The target was a FabA-like protein from Rhodococcus.

Target sequence: MSAATPVATAIVIRPDADGAFEGSMVVDPDDPIFAGHYPGFPIYPGVCLAEVAHRVALTALGRPDIRLAEIESSRFLYPIAPGDRLLISGKAIGMRCAVDIHVAHQPQPVRAARVRLSFRSEDE

Starting nanobody, numbered sequentially along the chain: EVKLVESGGGLVQPGGSLRLSCAASGSLSSLSLVGWYRQTPGKQRDLVADIFGGSDIHYGDSVKGRFTISRDNTKNTVYLQMNSLKPEDTAVYYCYGFSFSTGNYWGQGTQVTVSS

Folding the sequences together gives this model.
């Protein structure tokens, strides 16, 4: 069985009014994905970042009846390494969500990814 | 706009304690990440401690177990309690804040000197 769960990483989400939310996680330095991506220069893959954004958006919306309809756009702006701490901000408006991800890096956070997502209801 | 002002630095003997304060001129709650960095001459600023949100706290390895960061929303202030101070803790300590929408804020720094 081919499970596509990349990392069981704790993502702490703090929802706010008006569909806004913030969260954080630490990229597991022992994630087996790094052995293949890339030897000698480990970089957290963009598909894993998109999955992080997807999981964060689902958690923040808190509705069991919705599914991802589309990743409308994604931009990867800064490489993420094993052990990096990610700071996550997002805003949901209707069935669409924008997620920004920063690396808590010295001397200050650097934007690493922007992901736009849309969702649909399962009952439709 | 937020301004950050540090206080509480000074000279202390090894093994002693100091408490640093960082007063925010705007709402501290508008900053998603608040904390402390330190810098010795000729070196990069190093993370001492920070708080993301209300309770997601991280410490630098060299201070873990000796330093405690906290925030008091009623006083709009972030604190750093520094215990068991060592000469290698000597540095300028900077208050730091980050907002996803408005960016980074740095205080002016306060000197801490640990010497016998």
């Amino acid at each position: 069985m081919s499970a596509a769960t990349p990392v069981a990483t704790a993502i702490v989400i703090r929802p706010d009014a008006d569909g806004a939310f913030e969260g954080s996680m630490v990229v597991d330095p022992d994630d087996p994905i790094f052995a293949g991506h890339y030897p000698g220069f480990p970089i957290y893959p963009g598909v894993c970042l998109a999955e992080v954004a997807h999981r964060v958006a689902l958690t923040a919306l808190g509705r069991p009846d919705i599914r991802l309809a589309e990743i409308e756009s994604s931009r990867f702006l800064y490489p993420i390494a094993p052990g990096d701490r990610l700071l996550i901000s997002g805003k949901a408006i209707g069935m669409r969500c924008a997620v920004d991800i920063h690396v808590a890096h010295q001397p200050q956070p650097v934007r690493a990814a922007r992901v736009r997502l849309s969702f649909r209801s399962e009952d439709e | 706009e937020v301004k950050l002002v540090e206080s509480g630095g000074g000279l202390v003997q090894p093994g002693g304690s100091l408490r640093l304060s960082c007063a925010a001129s705007g709402s501290l709650s508008s900053l998603s990440l608040v904390g402390w960095y330190r810098q010795t001459p000729g070196k990069q600023r190093d993370l001492v401690a920070d708080i993301f949100g209300g309770s997601d706290i991280h410490y630098g390895d060299s201070v873990k177990g000796r330093f405690t960061i906290s925030r008091d929303n009623t006083k709009n202030t972030v604190y750093l309690q520094m215990n068991s101070l060592k000469p290698e803790d000597t540095a300028v300590y900077y208050c730091y804040g980050f907002s996803f929408s408005t960016g980074n804020y740095w205080g002016q720094g306060t000197q801490v000197t640990v010497s016998s």

Every structure and binding outcome described here was computed, and none was measured.

## Variant 1: position 98

Phe98→Tyr in the binder's CDR3 raised predicted affinity. Phenylalanine had rested against target His102 and Pro109, whereas tyrosine lay against Leu87 and Pro109. Binder Leu33 and Asp50 also gained packing with target Arg85, although Asp56 lost a hydrogen bond to target Ser24. The added hydroxyl had no evident partner, so the benefit may have come from this resettling. The variant became the parent sequence.

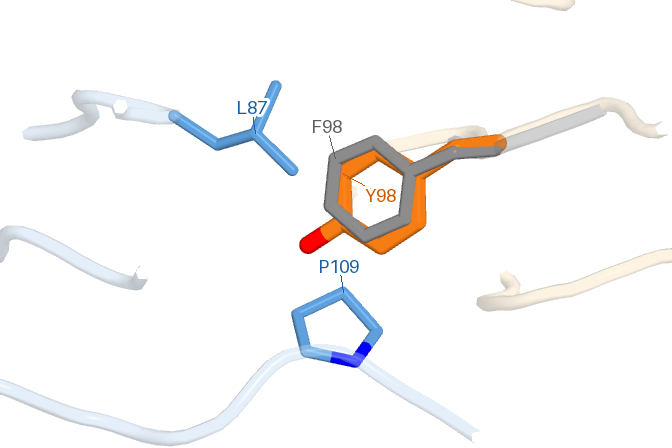
Phe98→Tyr beside target Leu87 and Pro109, with the old side chain gray, the new one orange and target residues blue. Here and below, any dashes link polar atoms that lie close in one sampled model; the text goes by what most predictions agree on, which may be fewer bonds.

## Variant 2: positions 33, 98 and 104

Computed binding fell sharply with Leu33→Tyr/Tyr98→His/Asn104→Ala. In CDR1, Tyr33 reached target Pro109 but gave up leucine's contact with Arg85. His98 traded target Leu87 and Pro109 for a hydrogen bond to His102, and Ala104 lost asparagine's hold on target Pro107 and Gln108. Any of these losses could have contributed, and the parent was retained.

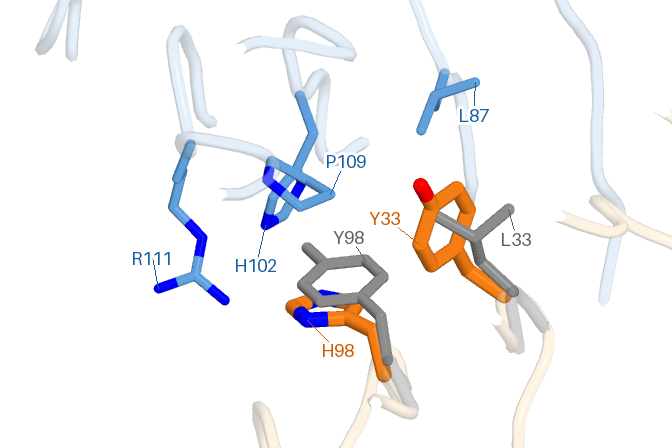
Leu33→Tyr/Tyr98→His near target Leu87, His102 and Pro109.

## Variant 3: positions 52 and 96

Phe52→Arg/Tyr96→His was predicted to bind more weakly and was set aside. The binder's CDR2 phenylalanine had covered target Val12, Gly23, Ser24 and Leu87. Arginine formed a salt bridge with target Glu22, but left Val12 and Ser24 and approached the like-charged Arg14. His96 moved closer to target Pro109, and the pose shifted. The new polar bonds apparently did not repay the lost packing and possible repulsion.

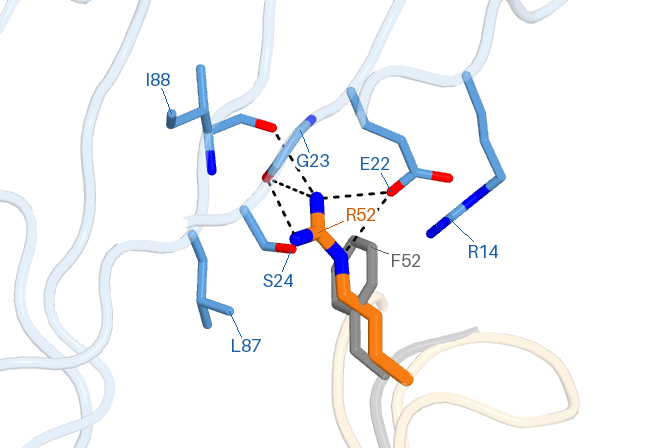
Phe52→Arg among target Arg14, Glu22, Gly23 and Leu87.

## Variant 4: positions 98 and 100

Predicted affinity was much lower for Tyr98→Phe/Phe100→Leu, which yielded no reliable complex. In the parent, the CDR3 ring of Phe100 spanned target Glu22, Leu87, Ile88 and Ser89. The smaller leucine may have covered this strand surface poorly, although the variant also undid the favorable swap at binder position 98.

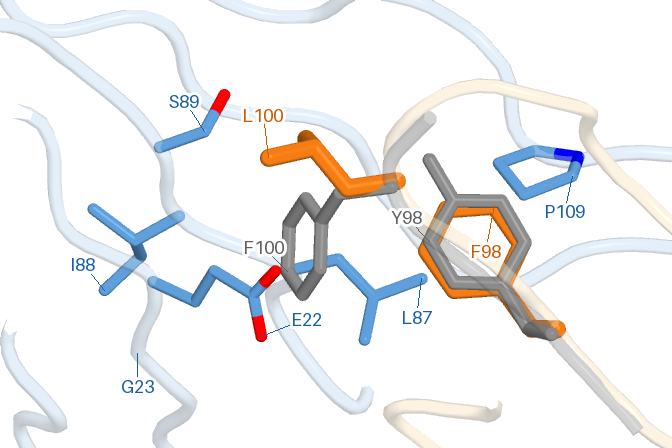
Tyr98→Phe/Phe100→Leu overlaid on the parent pose near target Glu22, Leu87, Ser89 and Pro109.

## Variant 5: positions 33 and 50

Leu33→Gln/Asp50→Glu was predicted to be severely damaging, and the binder could not be placed with confidence. Both original residues had met target Arg85, Leu33 through packing and CDR2 Asp50 through a salt bridge. Glutamine added polarity to a hydrophobic contact and glutamate lengthened the acid, either of which might have disturbed the fit.

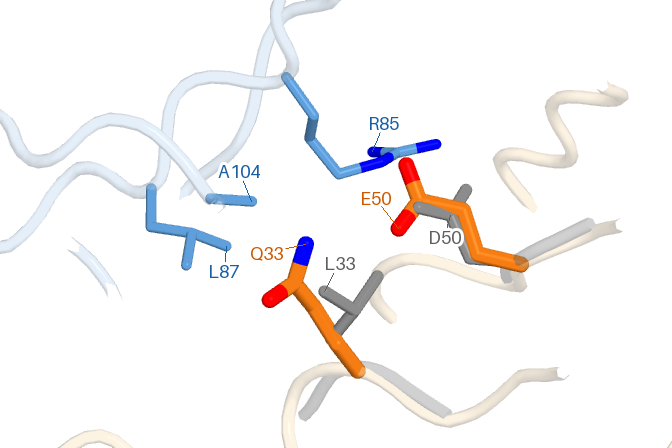
Leu33→Gln/Asp50→Glu overlaid on the parent pose beside target Arg85 and Leu87.

## Variant 6: positions 32 and 100

With Ser32→His/Phe100→Leu, computed binding dropped steeply and the pose became uncertain. CDR1 Ser32 had hydrogen-bonded to target Glu22, which binder Phe100 also touched. A bulkier histidine and the loss of the phenyl ring may both have weakened this patch.

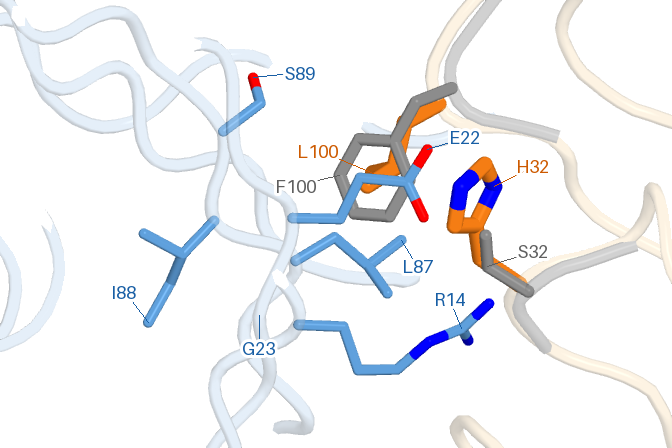
Ser32→His/Phe100→Leu overlaid on the parent pose near target Arg14, Glu22 and Leu87.

## Variant 7: positions 98, 100 and 104

Tyr98→Phe/Phe100→His/Asn104→Gly lowered predicted affinity, leaving the parent in place. Binder Phe98 preserved tyrosine's contacts, and Gly104 made a backbone hydrogen bond to target Gln108 while losing the one to Pro107. His100 retained only target Ser89, suggesting that a smaller, polar ring was a poor substitute over Leu87.

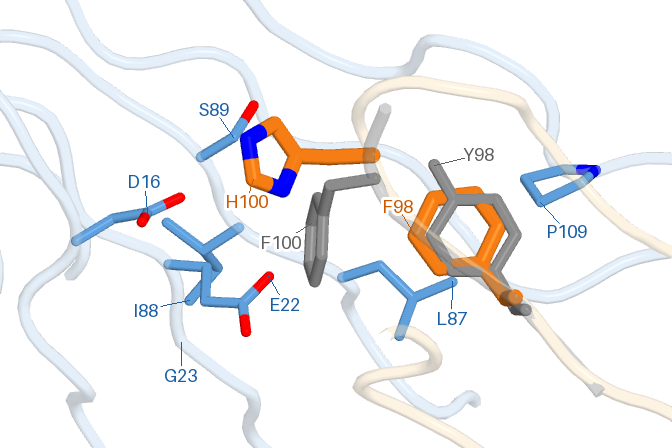
Tyr98→Phe/Phe100→His near target Glu22, Leu87, Ser89 and Pro109.

## Variant 8: positions 33, 52 and 98

The Leu33→Ile/Phe52→His/Tyr98→Phe variant was predicted to bind far more weakly. The pose moved, and each swapped residue covered less of the target: Ile33 lost Arg85, His52 lost Val12 and Ser24, and Phe98 lost Leu87. Contacts gained elsewhere apparently failed to compensate.

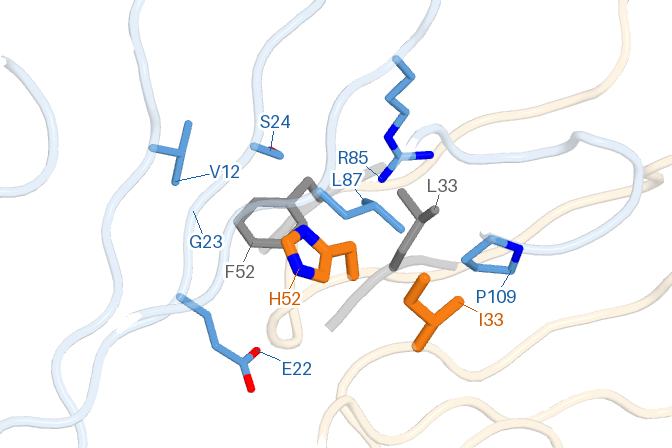
Leu33→Ile/Phe52→His near target Val12, Ser24, Arg85 and Leu87.

## Variant 9: position 33

Leu33→Ile alone sent computed binding far down, with no dependable pose. Leucine had lain against target Arg85 and Leu87. Isoleucine has the same size and similar hydrophobicity but branches nearer the backbone, so shape probably mattered here. This swap could also explain much of the preceding variant's decline.

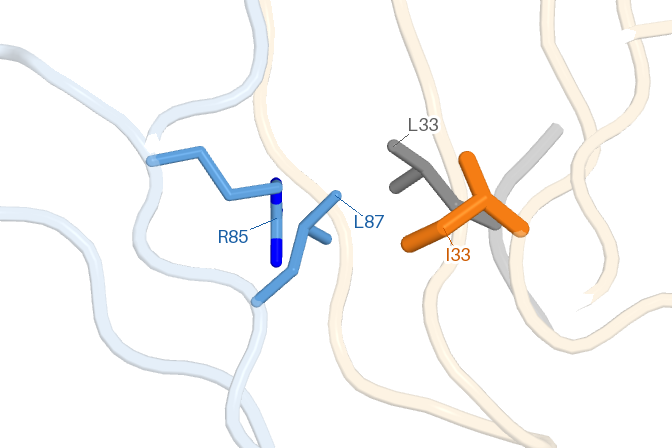
Leu33→Ile beside target Arg85 and Leu87.

## Variant 10: positions 33, 57 and 100

Leu33→Pro/Ile57→Val/Phe100→Ile had much lower predicted affinity, and its binding mode was unresolved. CDR2 Ile57 had only grazed target Arg85. The likelier causes were the other two swaps, which replaced residues lying on target Leu87, with proline also constraining the binder's backbone.

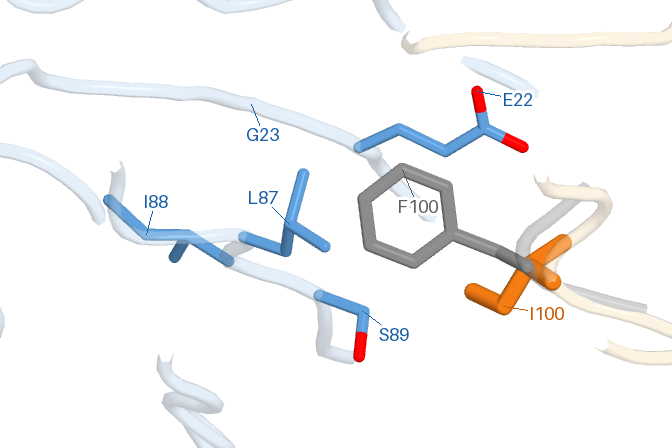
Phe100→Ile overlaid on the parent pose near target Glu22, Leu87, Ile88 and Ser89.

## Variant 11: positions 33 and 96

A large fall in computed binding accompanied Leu33→Phe/Tyr96→Phe, again without a trustworthy complex. Binder Tyr96 had made only marginal contact with target Pro109. Suspicion therefore fell mainly on Phe33, whose ring may not have fitted leucine's place against target Arg85 and Leu87.

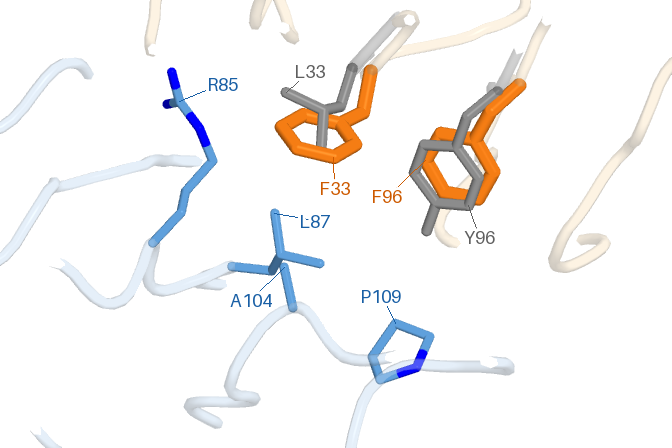
Leu33→Phe/Tyr96→Phe near target Arg85, Leu87 and Pro109.

## Variant 12: positions 52, 56 and 98

Phe52→Tyr/Asp56→Glu/Tyr98→Val was predicted to be highly damaging and gave no credible pose. Valine removed the ring that had linked target Leu87 and Pro109, while Tyr52 brought a hydroxyl toward a closely packed surface. Glu56 lengthened a CDR2 acid that had paired with target Arg85. Their effects could not be separated, and the parent stood.

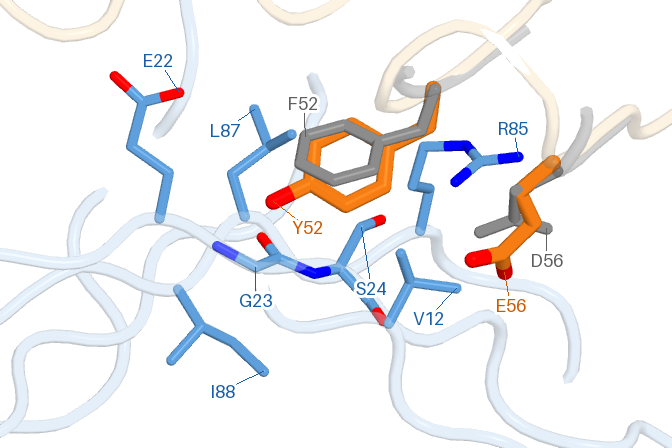
Phe52→Tyr/Asp56→Glu overlaid on the parent pose near target Val12, Ser24, Arg85 and Leu87.

## Variant 13: position 104

Asn104→His was predicted to be tolerated, leaving binding essentially unchanged. The CDR3 histidine kept contact with target Gln108 and exchanged a hydrogen bond to the Pro107 backbone for packing against Pro109. That bond thus seemed replaceable, but the swap was not carried forward.

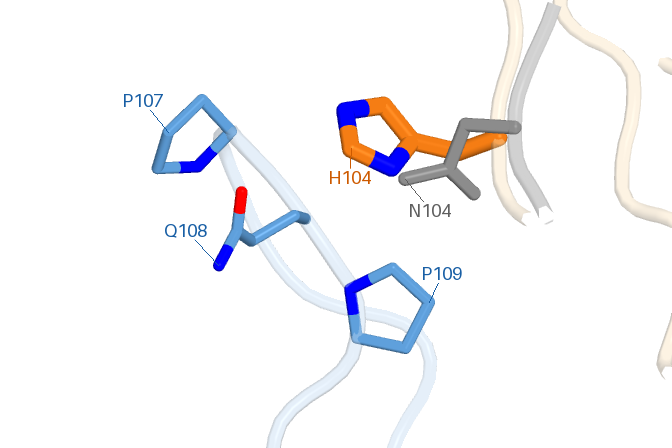
Asn104→His beside target Pro107, Gln108 and Pro109.

## Variant 14: positions 98 and 104

For Tyr98→Arg/Asn104→Tyr, predicted affinity was far lower and the binder's placement was unclear. Arginine put a flexible, charged chain where a ring had met the nonpolar target residues Leu87 and Pro109. This was a plausible cause, though the bulky Tyr104 may also have crowded the target loop.

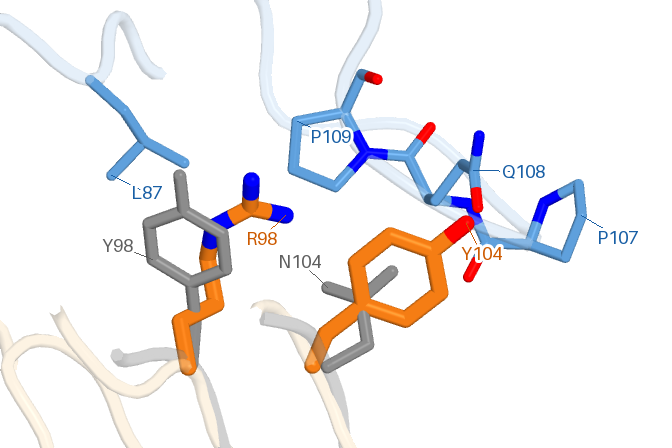
Tyr98→Arg/Asn104→Tyr overlaid on the parent pose near target Leu87 and Pro107 to Pro109.

## Variant 15: positions 57 and 101

Ile57→Thr/Ser101→Lys was predicted to bind more tightly and became the parent sequence. Threonine, like isoleucine, only brushed target Arg85, and neither serine nor lysine at CDR3 position 101 engaged the target consistently. The contacts did not explain the gain.

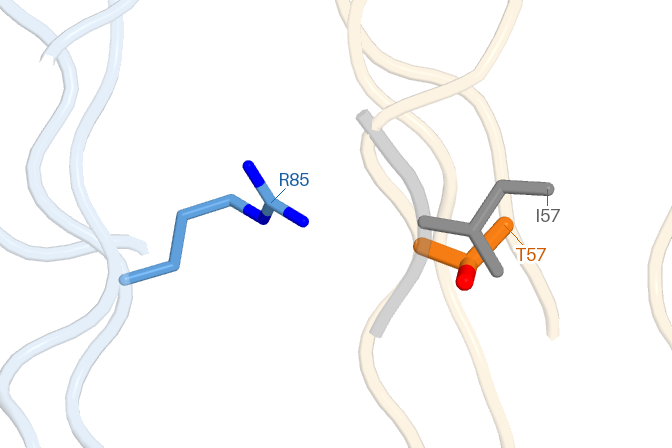
Ile57→Thr near target Arg85.

## Variant 16: positions 56, 58 and 104

Computed binding went up with Asp56→Glu/His58→Arg/Asn104→Ser, and all three swaps were kept. Glu56 preserved aspartate's contact with target Val12 and its salt bridge and backbone hydrogen bond to Arg85. In CDR2, Arg58 retained histidine's contacts with target Val26 and the Gly83 backbone, and added packing against Arg85 despite their like charges, perhaps offset by the binder's nearby acids. Ser104 only skimmed the target loop where asparagine had met Gln108. No single swap could be credited.

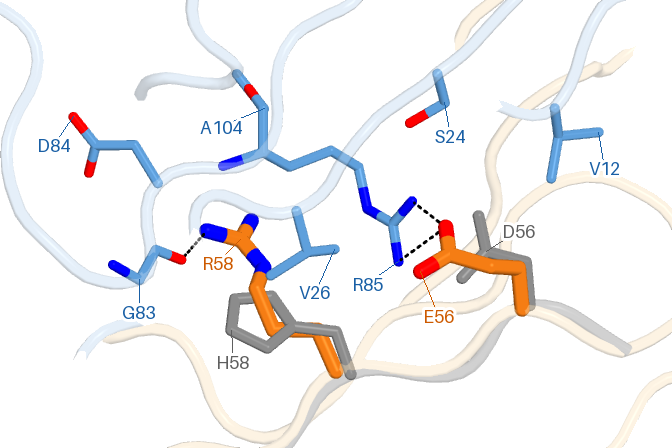
Asp56→Glu/His58→Arg near target Val12, Val26, Gly83 and Arg85.

## What the predictions favor

The best design carried Asp56→Glu/Ile57→Thr/His58→Arg/Phe98→Tyr/Ser101→Lys/Asn104→Ser. Its predicted affinity was much higher than that of the starting nanobody, and its interface was modelled with confidence. In this complex, binder Lys101 formed a salt bridge with target Asp16, a contact not evident when the lysine was introduced.

Best design: EVKLVESGGGLVQPGGSLRLSCAASGSLSSLSLVGWYRQTPGKQRDLVADIFGGSETRYGDSVKGRFTISRDNTKNTVYLQMNSLKPEDTAVYYCYGYSFKTGSYWGQGTQVTVSS

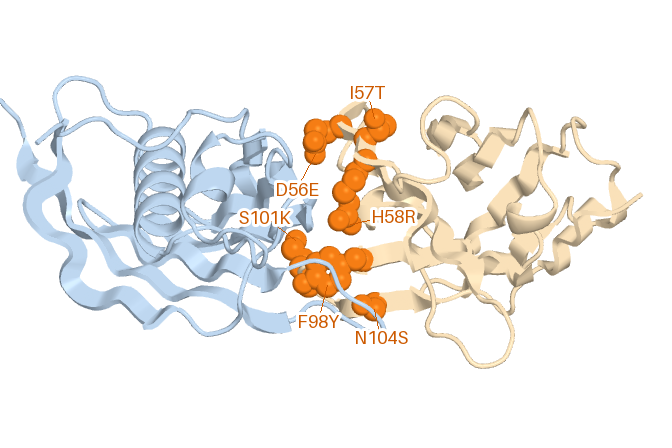
The whole final complex, with the target pale blue, the binder pale orange and side chains that differ from the start as orange spheres.

The predictions favored a binder that surrounded target Leu87 with well-shaped hydrophobic side chains: leucine at 33, phenylalanine at 52 and 100, and tyrosine at 98. Binder acids at 50 and 56 paired with target Arg85, with arginine accommodated nearby at 58, and the small Ser32 bonded to target Glu22. Framework Arg45 and Trp106 held the target loop at Gln106 and Pro107, while binder position 104 accepted several polar residues.

The changes to avoid were replacing binder Leu33, even with isoleucine, and exchanging the rings at 52, 98 or 100 for aliphatic, charged or more polar side chains. Evidence for those rings came from combined swaps, so it was less direct than that for Leu33.